Engineer: The target is the ribosomal silencing factor RsfS from Veillonellaceae.

Target sequence: MNEMKEVYRIAVQAAYAKKGYDIAVLDMRSTSLMADNFVIVSARNAKQAQAIADNIDEFLKKDGYLVRHKEGYAGGSWILLDAGETVVHIFTEAEREYYGLENVWADVERIPFDGEQYE

Starting nanobody, numbered sequentially along the chain: QVQLVETGGGLVQPGGSLKLSCAASGSISSFIMMGWYRQAPGKQRELVATMFDEVLLQSEDSVKGRFTISRDNAKNTVYLQMNSLKPEDTAVYYCNAVPRRDLSVEYWGQGTQVTVSS

In silico complex, binder last:
Amino acid sequence: MNEMKEVYRIAVQAAYAKKGYDIAVLDMRSTSLMADNFVIVSARNAKQAQAIADNIDEFLKKDGYLVRHKEGYAGGSWILLDAGETVVHIFTEAEREYYGLENVWADVERIPFDGEQYE
Amino acid sequence: QVQLVETGGGLVQPGGSLKLSCAASGSISSFIMMGWYRQAPGKQRELVATMFDEVLLQSEDSVKGRFTISRDNAKNTVYLQMNSLKPEDTAVYYCNAVPRRDLSVEYWGQGTQVTVSS
């Protein structure tokens, strides 16, 4: 069996394992950003956001993928992980509210993913 | 560095329209977040509309359906189309931007006055 997985599925798995919520995968292939998709994750606070980011990094490494660049990790309110074809954005609730992001997902094409439970 | 310059404000009658522009100039050419805020006299600044990354668009409920944010990628410019203006929309409108490569930094424009009066 081919064990290659789509990067966004790995990121979603890792985010759920650290209790990330309101997770969405956005299809970005028709944009100028070069990424295939964004994975959007909510966290309750900066420490959880950092824990989610750490877990995503670890899960990706286990499957042979690399986070090439991180932004915002030290502050934890908005963390960006650049994994090449997938870019992960982790927002605290406060940061999401500050930028008014509650409705942003309504107008963006989503890539479906399973709501899998990860152990 | 970056300078954000807003244009397009002015005086308009209720029911009228205005289009605001915010042009970014300087050494940074990629922004993960661009948005419009407004501040009426004696009130706190409030979010009007935001563009998360180059393709995600949102507006605040109080202006939803009346205001539309858009972008011209070639000119590194974001716009706010304002229709069906009401006296309650009177405020200074500010552009805000966050660089893709430094999420800890916000740039703000100097603002443009919008006045809606009969």

All structures and outcomes here are computed predictions, not laboratory measurements.

What would you expect L56W, in the binder's CDR2, to do to binding strength?

Analyst: Probably nothing. The binder has no reliably predicted placement with either leucine or the larger tryptophan, so there are no contacts to compare. The starting design stays.

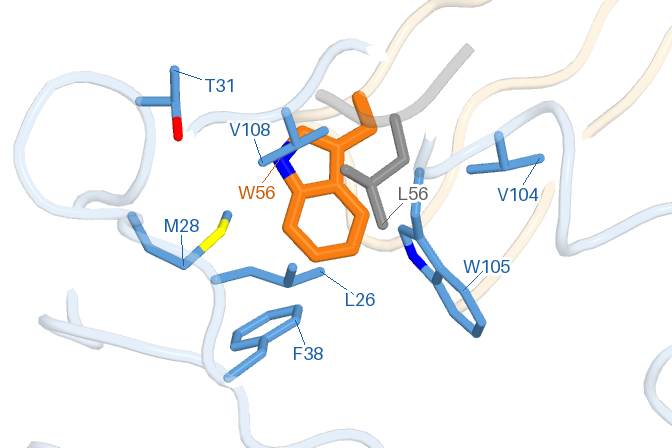
L56W near target Met28, Trp105 and Val108, with the old side chain gray, the new one orange and target residues blue. Each close-up shows one of several predicted models, with close polar atoms joined by dashes; the text counts only contacts that most of the models share.

Engineer: Does V55S, next door, make the binder stickier?

Analyst: No, it is predicted to be less sticky. Serine replaces a nonpolar branch with a hydroxyl, but neither version settles on the target, so contacts cannot explain the drop. Val55 stays.

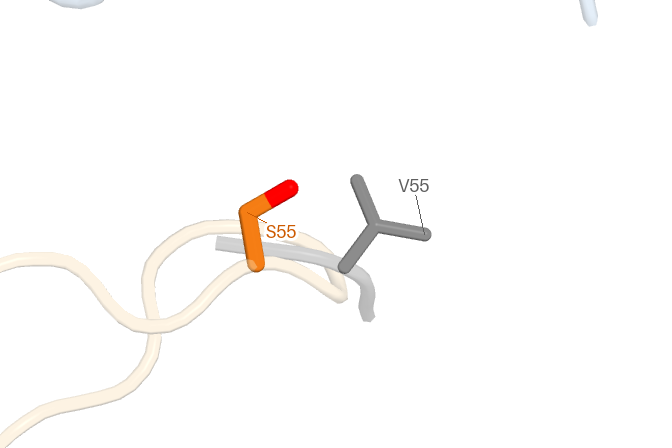
V55S, with the old binder laid onto the new pose and no target residue close enough to draw.

Engineer: What does E54P do to affinity?

Analyst: It lowers predicted affinity. Proline removes a charge and restricts the CDR2 backbone, but with both poses uncertain, the cause is unclear. We discard it.

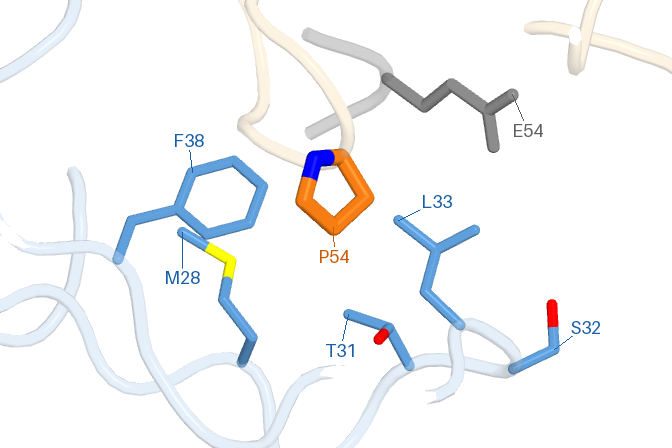
E54P near target Thr31, Ser32 and Leu33.

Engineer: Does a variant with E54D, Q58I and E106K bind more or less avidly than the best design so far?

Analyst: Far more avidly, by prediction, and a credible pose appears. In CDR3, Lys106 forms a salt bridge with target Glu95 and lies against target Tyr98 and Tyr99; the old glutamate would presumably repel Glu95. In CDR2, Ile58 meets the target's nonpolar Val104 and Trp105, while Asp54 has no consistent contact. No single mutation can take the credit, and all three carry forward.

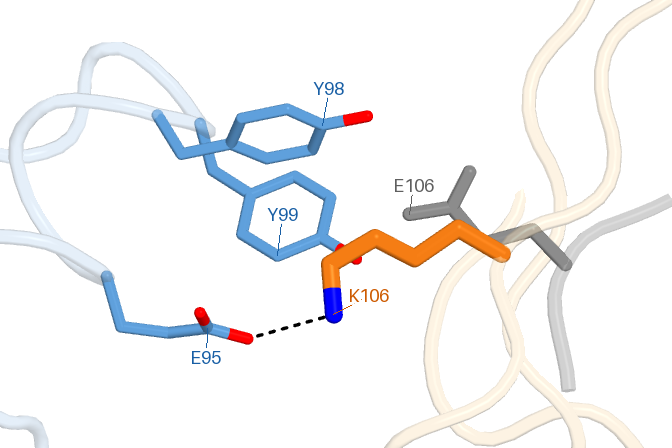
E106K with target Glu95, Tyr98 and Tyr99.

Engineer: Do F52Y, L56T and R100E improve affinity?

Analyst: No, predicted affinity drops, and the pose shifts. Binder Phe52 sits among target Phe38, Trp78, His89, Phe91 and Trp105; tyrosine loses Trp78 and Phe91 and picks up Leu33. Thr56 gives up leucine's contacts with target Met28, Trp105 and Val108. Glu100 puts an acid near target Glu71, which arginine only grazed. Any of these could contribute, and none is kept.

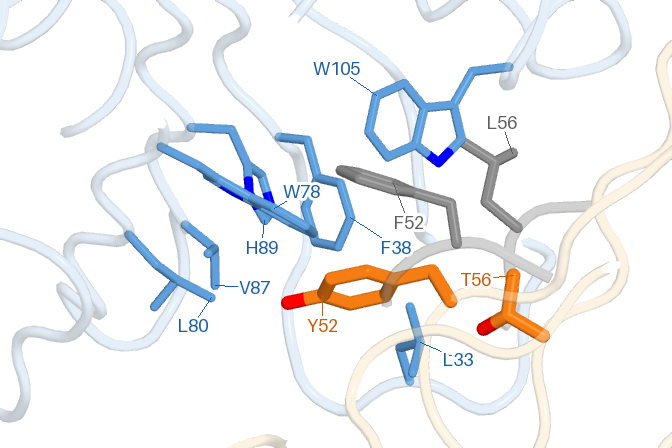
F52Y and L56T with target Leu33, Phe38, Trp78, His89 and Trp105.

Engineer: Is R101E, in CDR3, beneficial for engaging the target?

Analyst: No, it is predicted to be highly detrimental. Binder Arg101 only brushes target Glu71, yet with glutamate the binder has no dependable placement. Charge repulsion is conceivable in this version of the loop, but so faint a contact hardly explains the loss. Arg101 stays.

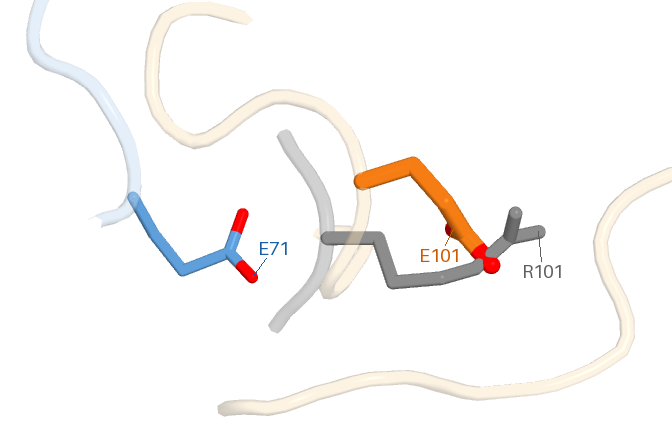
R101E with target Glu71.

Engineer: What would you expect from L56A?

Analyst: Probably stronger binding. Alanine gives up leucine's contacts with target Met28, Trp105 and Val108, and binder Phe52 and Ile58 lose some too. In exchange, binder Met33 and Leu47 reach target Leu101, and Leu47 also meets target Val104. Trimming the side chain may let the binder settle better against that nonpolar patch. This becomes the best design so far.

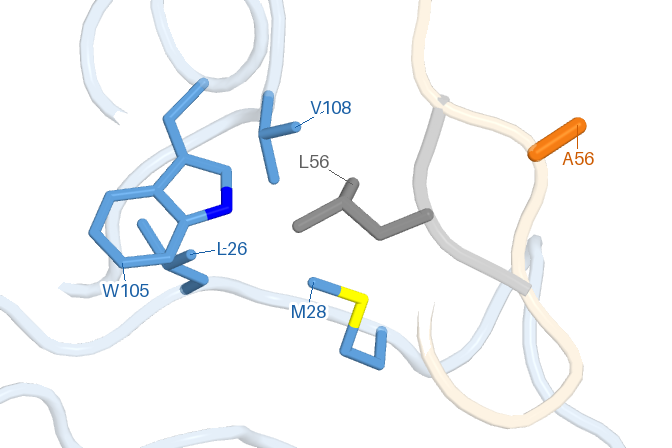
L56A with target Met28, Trp105 and Val108.

Engineer: Do F52L, D54Y, L57Y and K106Q make it stickier?

Analyst: No, much less sticky in the prediction, with no trustworthy pose. The step removes Phe52's ring from the target's aromatic cluster and Lys106's charge from target Glu95. It also replaces Asp54, which now hydrogen-bonds to target Ser32 and the Leu33 backbone, and enlarges Leu57 beside target Val104. The blame cannot be divided, and we drop all four.

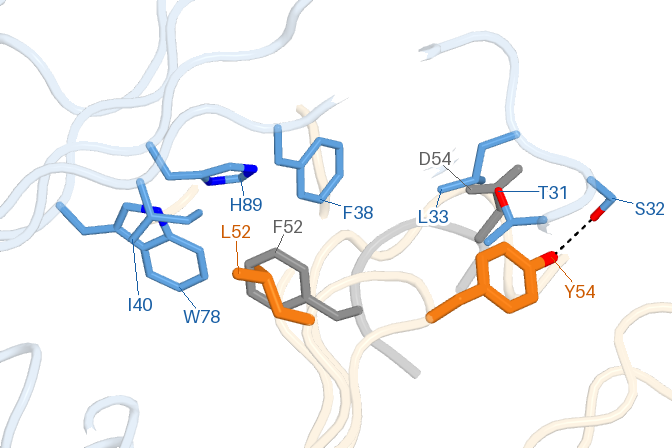
F52L and D54Y with target Ser32, Leu33, Phe38, Trp78 and His89.

Engineer: What do M33S, F52L and K106N do to affinity?

Analyst: They lower predicted affinity sharply, and the placement becomes uncertain. Met33, in CDR1, lies against target Trp78, Tyr99 and Leu101, a span serine is probably too short and polar to cover. Leu52 again lacks the ring, and Asn106 cannot form a salt bridge. The step is rejected.

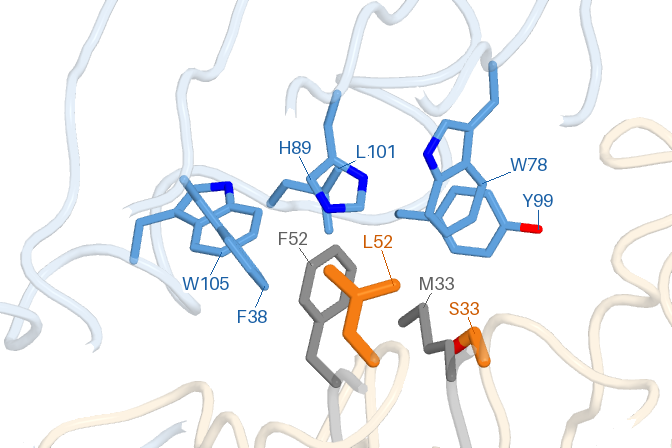
F52L and M33S with target Phe38, Trp78, Tyr99 and Leu101.

Engineer: Does the I32T variant bind more or less avidly?

Analyst: Less avidly, as modelled. Ile32 in CDR1 touches target Trp78, Leu80 and His89, whereas threonine keeps only Trp78. Binder Lys106 also loses a hydrogen bond to target Tyr99. Both side chains are branched, so isoleucine's extra nonpolar reach seems to matter. Ile32 stays.

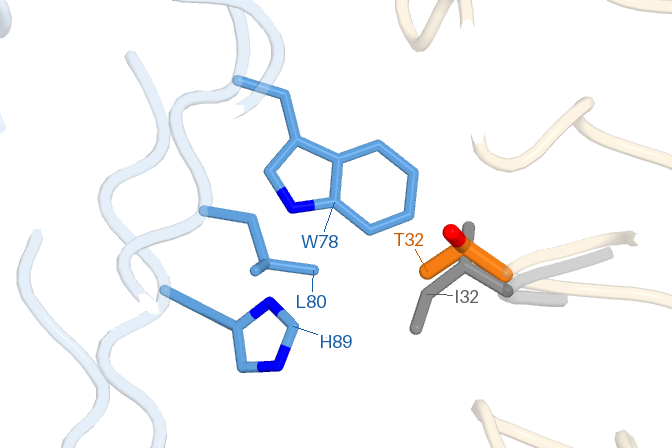
I32T with target Trp78, Leu80 and His89.

Engineer: Do L57P, I58L and L103I improve affinity?

Analyst: No, predicted affinity falls steeply, and no convincing pose remains. Beforehand, binder Leu57 rests on target Val104, Ile58 skims target Asn103 and Val104, and Leu103 lies against target Glu71 and Trp78. Proline may distort CDR2, and even swapping leucine and isoleucine moves a branch point, but the effects cannot be separated. None is kept.

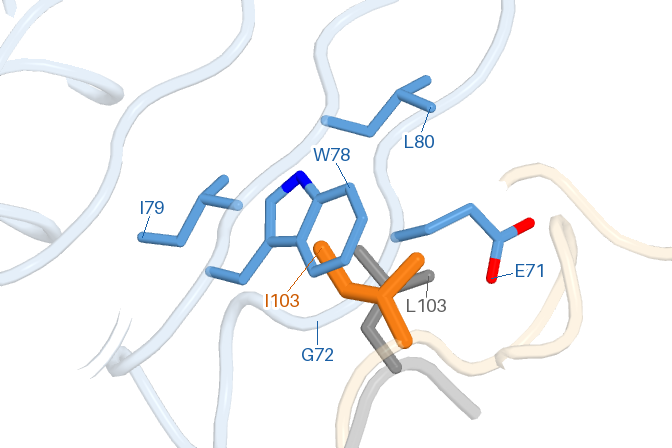
L103I with target Glu71, Gly72 and Trp78.

Engineer: Are P99E, R101E, D102T and S104D, all in CDR3, beneficial?

Analyst: Yes, they are predicted to help. Where Arg101 merely brushed target Glu71, Glu101 makes backbone hydrogen bonds with target Glu71 and Gly72. Binder Arg100 gains a salt bridge to Glu71 and binder Leu103 reaches Gly72, though Lys106 loses its hydrogen bond to target Tyr99. Thr102 and Asp104 newly graze target Gly72 and Ser77, respectively; position 99 still has no lasting contact.

R101E alone fared badly, so its effect evidently depends on its neighbors, perhaps through the loop's shape. All four enter the best design so far.

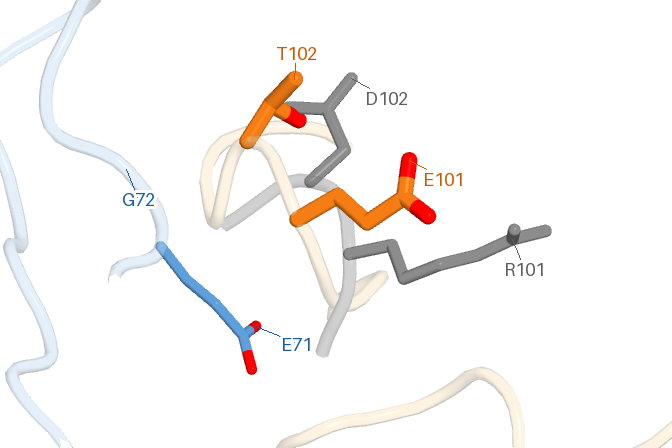
R101E and D102T with target Glu71 and Gly72.

Engineer: What would you expect L57G to do?

Analyst: Probably weaken binding greatly. Glycine retains only a trace of leucine's contact with target Val104. Binder Thr50 reaches that valine, but Met33 loses target Leu101, and framework Tyr37 loses both its packing and its hydrogen bond with target Tyr99. Leu57 may brace the wider interface, and it stays.

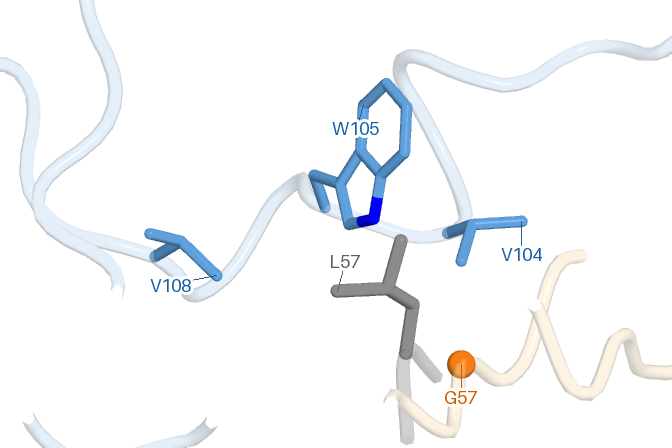
L57G with target Val104, Trp105 and Val108.

Engineer: Do F52V, N96S and K106S make the binder stickier?

Analyst: No, the prediction is far less sticky. Val52 touches only target Trp105, where phenylalanine reached Phe38, Trp78, His89 and Leu101. Ser106 keeps target Tyr99 but loses Tyr98 and the Glu95 salt bridge, and Ser96 loses asparagine's faint touch on Tyr99. A new salt bridge from binder Lys64 to target Asp107 apparently cannot compensate. We discard the set.

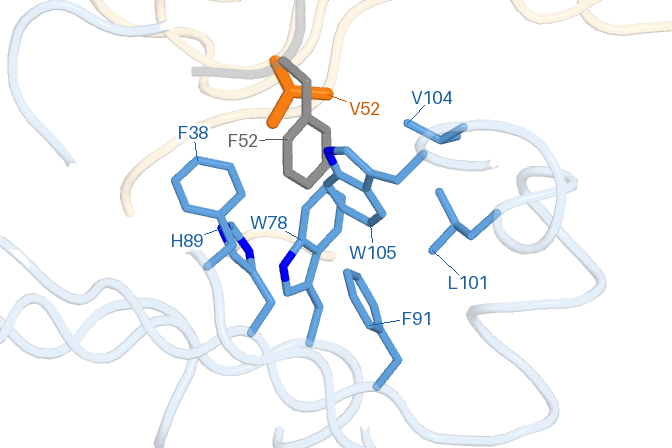
F52V with target Phe38, Trp78, His89, Leu101 and Trp105.

Engineer: What do D54K, E99D, L103P and K106Q do to affinity?

Analyst: They lower predicted affinity greatly, leaving the pose unresolved. Lys54 replaces the short hydrogen-bond acceptor at target Ser32 and Leu33. Pro103 removes the leucine lying against target Glu71, Gly72 and Trp78, and Gln106 removes the charge facing target Glu95. Binder Glu99 had no regular contact to lose. There are several plausible causes, and nothing carries forward.

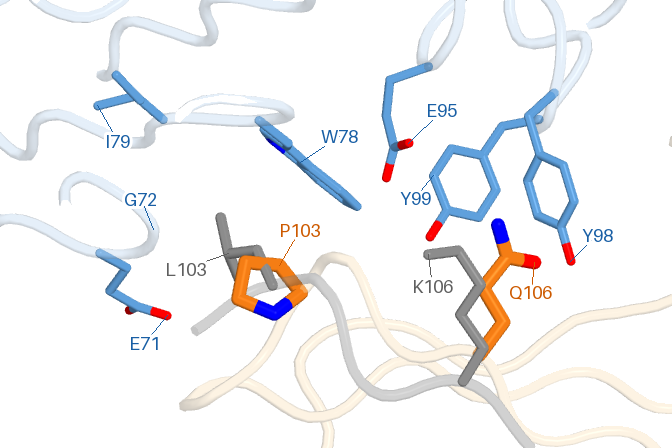
L103P and K106Q, laid onto the earlier design's pose, with target Glu71, Trp78, Glu95 and Tyr99.

Engineer: Does a variant with F52K, L57F, I58Y and R100P bind more or less avidly?

Analyst: Much less avidly, by prediction, with no reliable placement. Lys52 would bring a charge into the target's largely nonpolar cluster around Phe38 and Trp78, and Pro100 cannot keep arginine's salt bridge to target Glu71. The larger rings at binder positions 57 and 58 might also crowd target Val104. The best design so far stands.

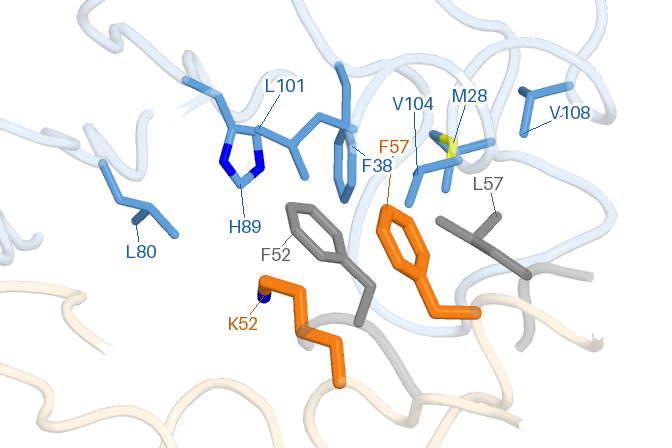
F52K and L57F with target Phe38, His89, Leu101 and Val104.

Engineer: Do V55H, T102H and K106L improve affinity?

Analyst: No, predicted affinity drops heavily, and the pose is again uncertain. Binder Val55 nestles among target Met28, Thr31, Ser32 and Phe38, where histidine may be too large or polar. Thr102 only skimmed target Gly72. Leu106 offers a nonpolar surface but no charge for target Glu95. None is isolated, and none is kept.

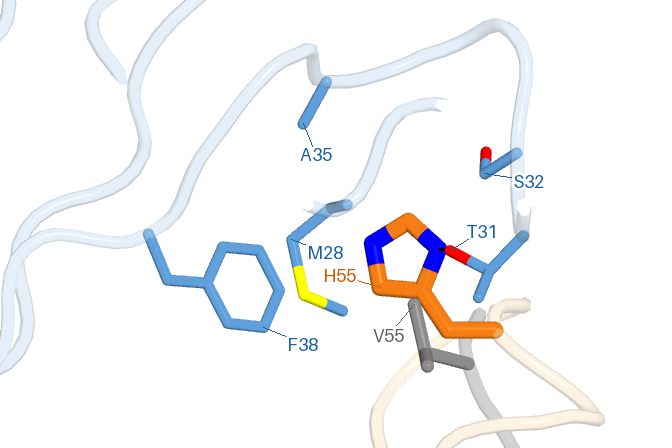
V55H with target Met28, Thr31, Ser32 and Phe38.

Engineer: Is M33Y beneficial?

Analyst: No, it is predicted to be very detrimental. Tyrosine keeps target Tyr99 but loses methionine's contacts with Trp78 and Leu101. Binder Tyr37 and Leu47 also lose their hold on target Tyr99 and Leu101, respectively, despite gains elsewhere, including a hydrogen bond from binder Asn96 to target Tyr98. A rigid ring probably fits this space less well than a flexible chain. Met33 stays.

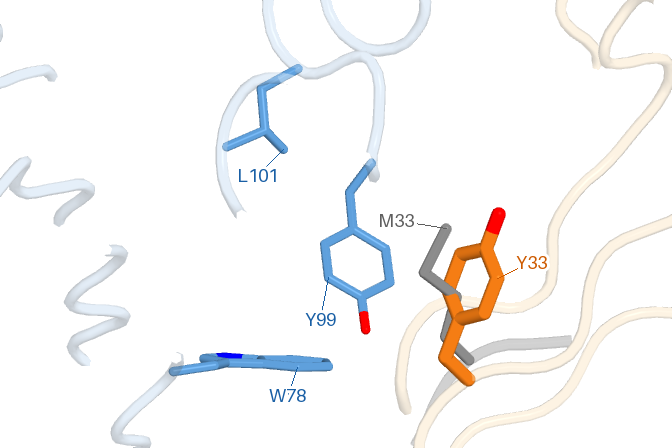
M33Y with target Trp78, Tyr99 and Leu101.

Engineer: Which design is best overall?

Analyst: The one carrying E54D, L56A, Q58I, P99E, R101E, D102T, S104D and E106K. It has a confidently modelled interface and is predicted to bind far better than the start.

Final sequence: QVQLVETGGGLVQPGGSLKLSCAASGSISSFIMMGWYRQAPGKQRELVATMFDDVALISEDSVKGRFTISRDNAKNTVYLQMNSLKPEDTAVYYCNAVERETLDVKYWGQGTQVTVSS

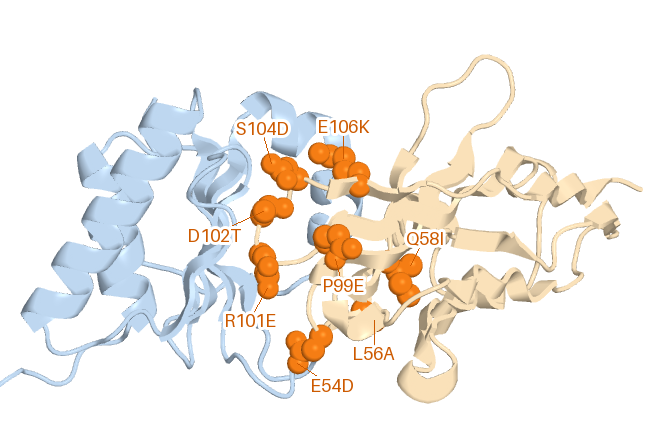
The whole final complex, with the target pale blue, the binder pale orange and side chains that differ from the start as orange spheres.

Engineer: What does this target want from a binder?

Analyst: The predictions favor well-fitted nonpolar side chains over target Phe38, Trp78, Leu101 and Val104. Single mutations support the binder's branched Ile32, flexible Met33 and Leu57, plus a small alanine at 56. Binder Phe52 supplies the central ring, with Val55, Leu103 and framework Tyr37 and Leu47 extending the contact.

Around that core, they favor positive binder residues facing target acids: Lys106 at Glu95 and Arg100 at Glu71. Binder Asp54 hydrogen-bonds to the target's Ser32 loop, and the CDR3 backbone pairs with target Gly72. Every replacement of Phe52 or Lys106 fared worse, though always alongside other mutations.

The predictions argue against shrinking binder positions 32 or 57, putting tyrosine at 33, or introducing Glu101 without the accompanying changes to its loop.